# Tuning a minibinder against an archaeal PRC-barrel protein

The target is a PRC-barrel domain-containing protein from a Candidatus Lokiarchaeota archaeon, possibly just one domain of it. Its site combines an exposed strand edge, a neighbouring hydrophobic surface and a helical stretch near the C-terminus.

Target sequence: MPKKKRPMHEAEFFESKFPGKLVGKEVLDKNSRRLGLVKSIRLEYFPWKVSLIVKGINIEIPVELSEIENIGTVVQLKTKITAMPEVKVHDLIRLREEIKEELHDTIFNPIF

Starting binder, 64 residues: GEVEIVYRNMSEEEAREIIKILEDRLKESDDPVTRYVLQLLIEQLIKYLETGEPEFEVIVRRNN

Predicted complex (target, then binder):
Amino acid sequence: MPKKKRPMHEAEFFESKFPGKLVGKEVLDKNSRRLGLVKSIRLEYFPWKVSLIVKGINIEIPVELSEIENIGTVVQLKTKITAMPEVKVHDLIRLREEIKEELHDTIFNPIF
Amino acid sequence: GEVEIVYRNMSEEEAREIIKILEDRLKESDDPVTRYVLQLLIEQLIKYLETGEPEFEVIVRRNN
């Protein structure tokens, strides 16, 4: 008899190397405004979706792959995202540290 | 209430299940961005199965 196991709701992939193949890439909207950095890749199963999680200043948004025009040196979006403030170069250092700290806290302090 | 359970790593069976889903979705997609991301994930999951040393940390959430 198979062991009872609840189905996966989602899986979130955090690259361990920074910058990685995706994590740490800058994300630009249609108007070339810098929104933030890629933090992770999220798979959702009900319904199926794949998103890049983009961390900006005090805001984090999922960006579905269909919203992305191109992935190269940067992640270029097809659309304008007006809800996010533009990220300055100084802010990128802070965002990188926040992403690293967030992964560390999740792995080593799962109860919190 | 609902409790979310977080796993740092996935089992080999879970990895194979995710690979199958990603491969099926890859066959359905002509979009270069989607193909790139799905192929990246598949490659890393296969590397995990072959070596036990993934280049990703994975958090899996399940409903209660």

The binder's strand 2 pairs with the target backbone between H9 and S16. Helix 1 lies against target L43, Y45 and W48, helix 2 covers target F13, L22, L65 and I71, and strand 1 reaches target I107.

All structures here are computed, and the outcomes come from scoring their interfaces, not from measurement. Each variant is built on and compared with the incumbent, the best design so far. Residues belong to the binder unless marked as the target's.

## The helical face

R25H/V37L is a poorer predicted binder than the starting design. In helix 1, H25 keeps the arginine's contact with target W48. In helix 2, V37 meets target L65, while the longer leucine also reaches target L22, L52 and I71. N64 gains a hydrogen bond to target R6 too, so the contacts don't explain the decline.

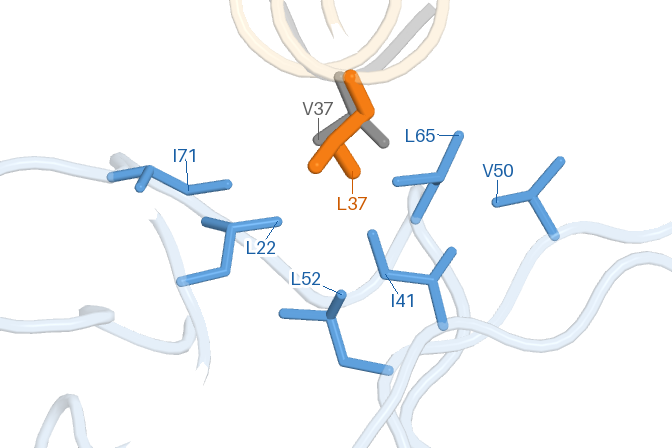
V37L among target L22, L52, L65 and I71, with the old side chain gray, the new one orange and target residues blue. Throughout, dashed lines are the polar contacts of just the one model drawn; the text follows the consensus of the predictions, so the two can differ.

M10S/L22I comes out level by the score. Loop position 10 has no steady contact with either side chain. In helix 1, isoleucine keeps the leucine's contact with target L43 but gives up target W48, apparently at little cost.

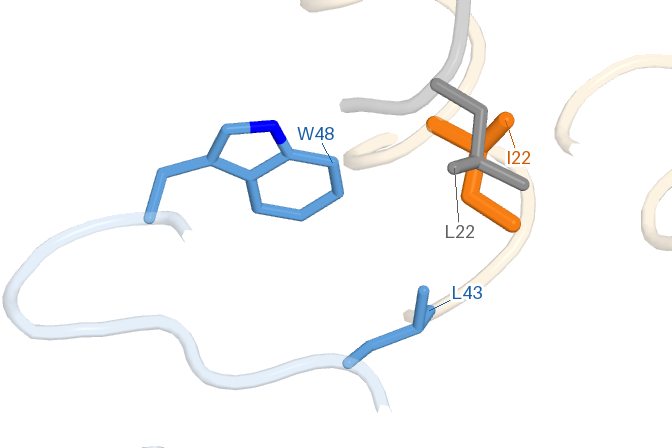
L22I beside target L43 and W48.

With L41Q, predicted binding is about the same. The helix 2 leucine rests against target F13 and I41, which the polar glutamine only grazes. New hydrogen bonds, from Q44 to target E15 and from the F56 backbone to target S16, may offset the lost packing.

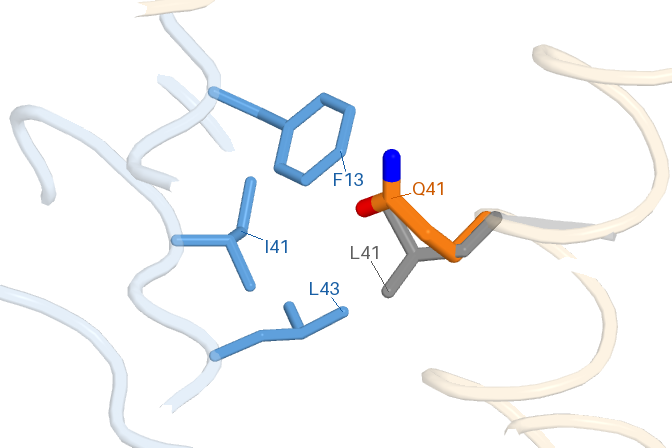
L41Q near target F13, I41 and L43.

## Strand 2 and helix 2

R61I is expected to bind about as well as the incumbent. This strand 2 arginine forms a salt bridge with target E10 and backbone hydrogen bonds with target H9 and E10. Isoleucine retains only the packing and backbone bond at target E10. The salt bridge seems dispensable, as exposed ones often are.

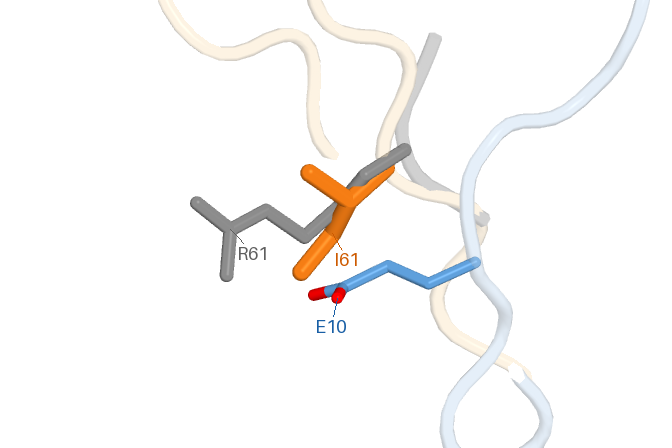
R61I next to target E10.

The score shows no real difference for L38F/E57Y. In helix 2, L38 hardly reaches target V50, whereas phenylalanine settles against target W48, V50 and L65. In strand 2, tyrosine preserves the backbone bond to target F14 and the contact with target I107, and adds target S16. Broader contact brings no net benefit here.

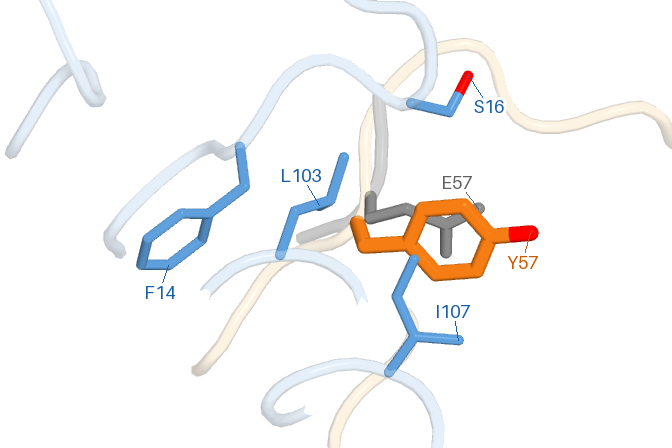
E57Y with target F14, S16, L103 and I107.

D31M/L45Y is inferior by the score. Loop residue 31 goes from brushing target L65 to having no steady contact, and helix 2 position 45 meets target F13 either way. Tyrosine may fit less well, or the aspartate may help start helix 2, but the contacts don't decide it.

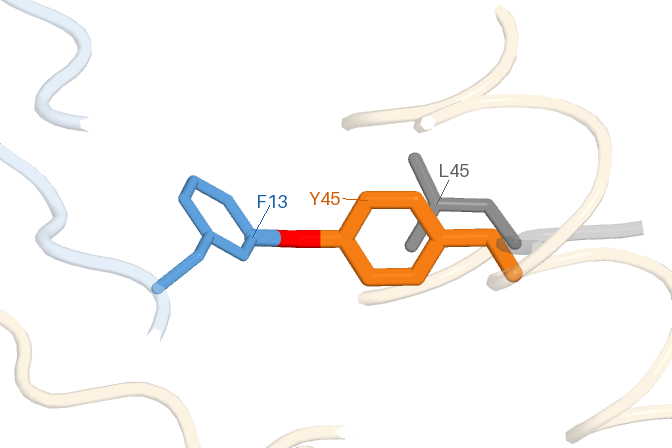
L45Y against target F13.

Y36F/E55D is a better predicted binder and becomes the incumbent. Without its hydroxyl, the helix 2 ring keeps target I71 and adds target L22, while neighbouring V37 picks up target I41. In the loop before strand 2, aspartate makes the same backbone bonds to target S16 as glutamate. A fully nonpolar ring plausibly suits this greasy patch, though neither replacement is tested alone.

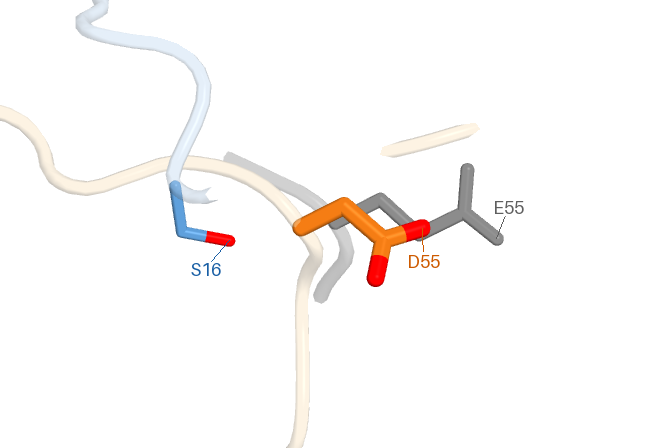
E55D beside target S16.

## The hydrophobic surface around target F13 and W48

L22F/F36R is expected to be a much weaker binder. F22 adds target L43 to the leucine's contact with target W48. R36 trades the ring's packing against target L22 and I71 for a hydrogen bond to the latter's backbone. I18 gains target F13, but V37, L45 and F56 each lose a hydrophobic contact. Charge on a nonpolar patch, crowding at position 22, or both could be responsible.

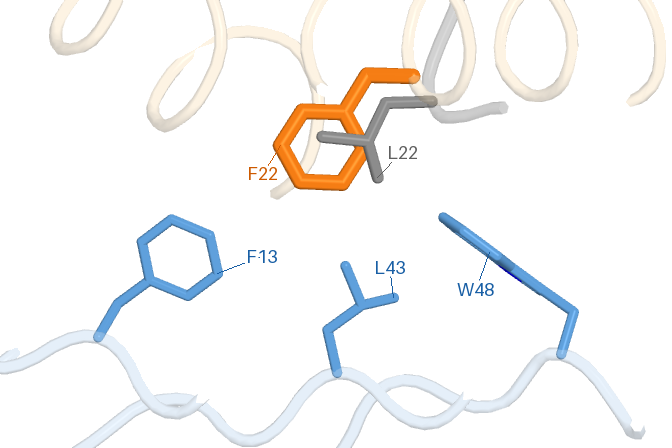
L22F with target F13, L43 and W48.

By the score, Y7H/V37A is inferior. Position 7 in strand 1 has no steady contact before or after. Alanine still touches target L65 but no longer reaches target I41, and F56 loses target F14, E15 and I41 while gaining a backbone bond to target S16. The smaller side chain may leave the interface underfilled.

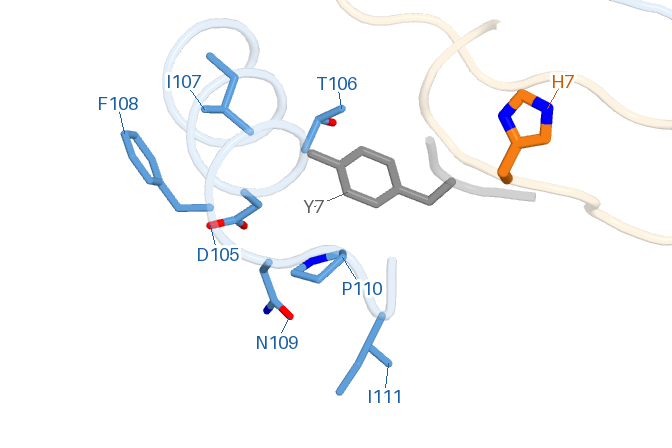
Y7H near the target stretch from D105 to I111.

I18L is expected to be a stronger binder, and it is carried forward. The helix 1 isoleucine touches target M8 and Y45, whereas leucine lies among target F13, L43, Y45 and W48. M10 takes over the contact with target M8, while I21 loses target Y45 and R61 loses a salt bridge to target E12. The two side chains are isomers, so shape is the likely reason: leucine branches farther from the backbone and seems to fit this largely aromatic pocket better.

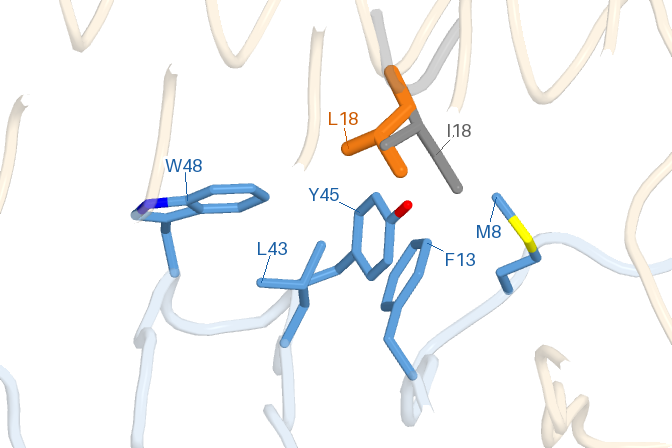
I18L among target M8, F13, L43, Y45 and W48.

## The strands and the target's C-terminal region

Y7L/V58E is a far poorer predicted binder. L7 gains a contact with target P110. In strand 2, E58 still lies against target F13, but puts a carboxylate where valine offered a nonpolar surface, which is probably costly. R8 also loses its packing and hydrogen bond at target I107, and L18 loses target W48.

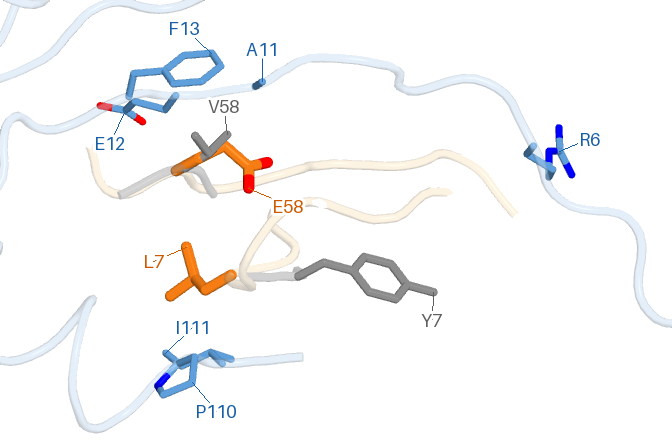
V58E and Y7L with target R6, A11, E12, F13, P110 and I111.

For N9P/E57R, the expectation is a weaker binder. Loop position 9 makes no steady contact as either residue. E57 has a backbone bond with target F14 and touches target L103 and I107; arginine exchanges these for packing and a hydrogen bond at target T106. R8 again lets go of target I107, and E14 loses target M8.

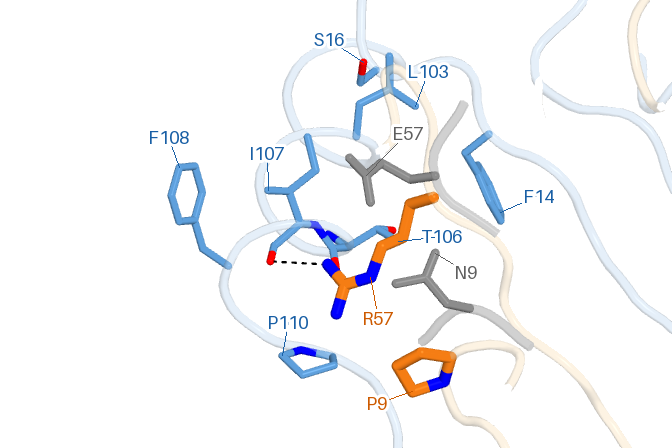
E57R and N9P with target F14, L103, T106, I107 and P110.

R25V/V60F also proves inferior by the score. V25 stays against target W48, and F60 in strand 2 adds target A11 to the valine's contact with target M8. R61 regains its salt bridge to target E12, but M10 and E14 lose target M8, and R8 loses its hydrogen bond to target I107. The bulky ring may displace its neighbours, although position 25 could contribute.

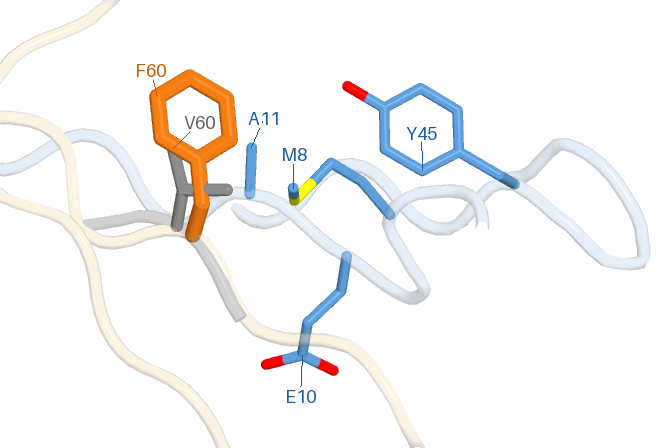
V60F near target M8, E10, A11 and Y45.

N9P/S11T makes a much poorer predicted binder. Neither loop position has a steady target contact before or after, yet R8 detaches from target I107 and R62 stops resting against target R6. The effect is presumably indirect: proline restricts the backbone next to R8, and threonine may alter the start of helix 1.

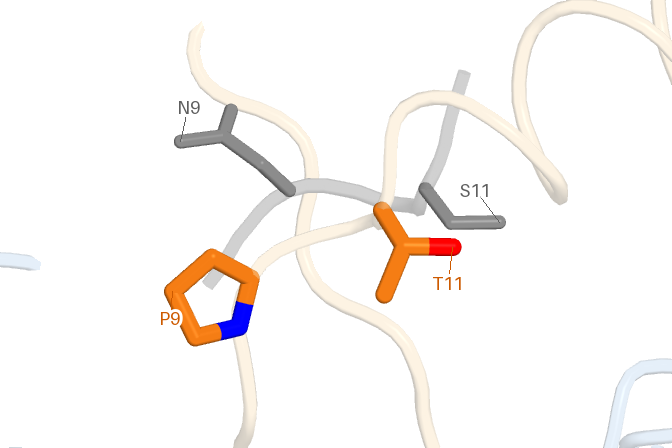
N9P and S11T, with no target residue close enough to be drawn.

F56R is far inferior by the score. This strand 2 ring nestles among target F13, F14, E15 and I41, while arginine only skims target S16. E57 loses its backbone bond with target F14, and E14 and V60 both lose target M8. Since this is a single replacement, it suggests that the ring anchors the strand pairing.

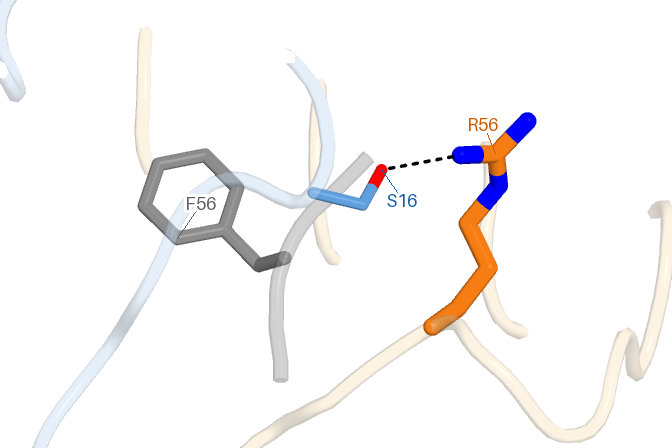
F56R near target S16, with the old binder laid onto the new pose.

V60E/N63L is expected to be a weaker binder. E60 abandons target M8 and only brushes target E10 and A11, while position 63 at the end of strand 2 remains marginal. E14, L18 and L45 also lose contacts. A carboxylate is probably a poor partner for methionine, especially beside the acidic target E10.

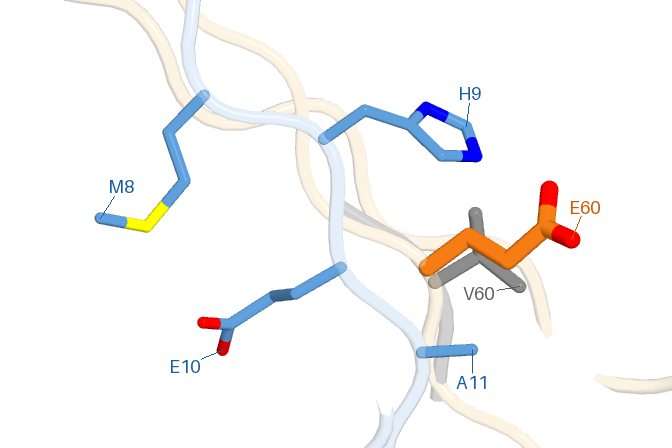
V60E with target M8, H9, E10 and A11.

E57R on its own gives a poorer predicted binder. The backbone bond with target F14 and the contact with target I107 survive, but target L103 is lost and R8 leaves target I107. A second positive charge may repel R8, which would fit both arginine variants and the tolerance of neutral tyrosine earlier.

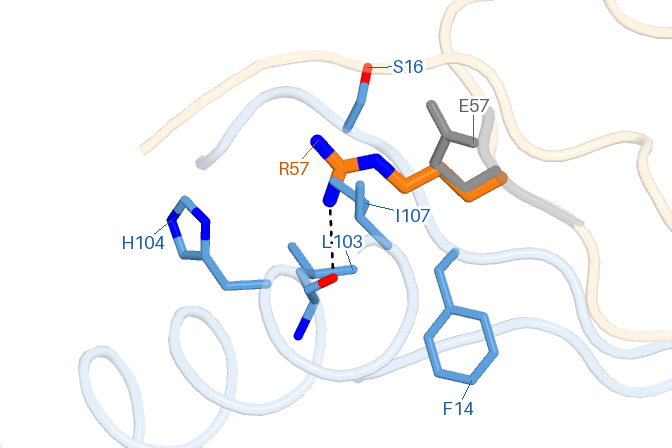
E57R with target F14, S16, L103, H104 and I107.

R8E/D55Y is expected to be a far weaker binder. R8 hydrogen-bonds to the backbone of target T106 and I107 and lies against the latter; glutamate makes no steady contact. Y55 shifts its backbone pairing from target S16 to F14 and touches target E15, S16 and I107, while L18, L41 and V60 each lose a contact. Losing the arginine and disturbing the strand alignment could both matter.

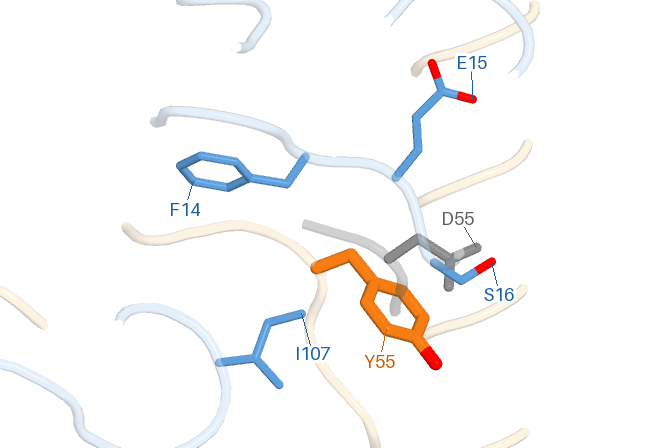
D55Y near target F14, E15, S16 and I107, with the old binder laid onto the new pose.

## The interface as a whole

The best design is I18L/Y36F/E55D. It is a far better predicted binder than the start, and its interface is modelled with confidence.

Final sequence: GEVEIVYRNMSEEEARELIKILEDRLKESDDPVTRFVLQLLIEQLIKYLETGEPDFEVIVRRNN

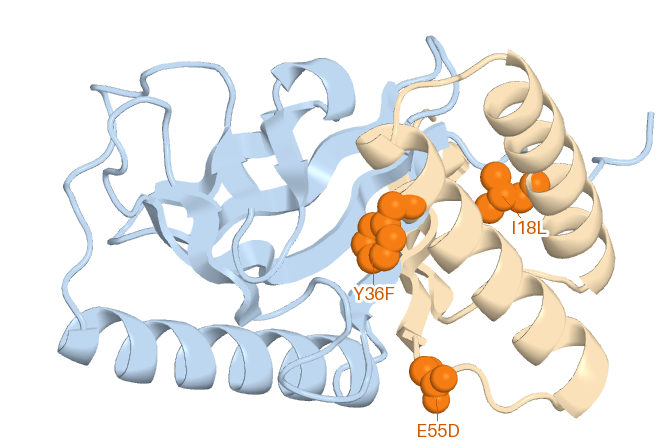
The final complex, with the target pale blue, the binder pale orange and the side chains that differ from the start as orange spheres.

The predictions favor a binder that pairs along the target's H9 to S16 edge and covers the adjoining surface with well-fitted nonpolar side chains. The clearest evidence supports phenylalanine at 56, against target F13, F14 and I41, and leucine at 18, in the pocket by target Y45 and W48. Paired replacements point less firmly to phenylalanine at 36, aspartate at 55, and valine at 37, 58 and 60.

They also favor arginine at 8, bonded to the backbone of target T106 and I107; that grip weakens in many of the poorer variants. Positions 41 and 61 appear more forgiving, accepting glutamine and isoleucine respectively.

On these predictions, avoid arginine at 56 or 57, and be wary of charge at 36, 58 or 60 and of proline at 9. Extra bulk is no reliable gain either, since several larger side chains touch more of the target without improving predicted binding.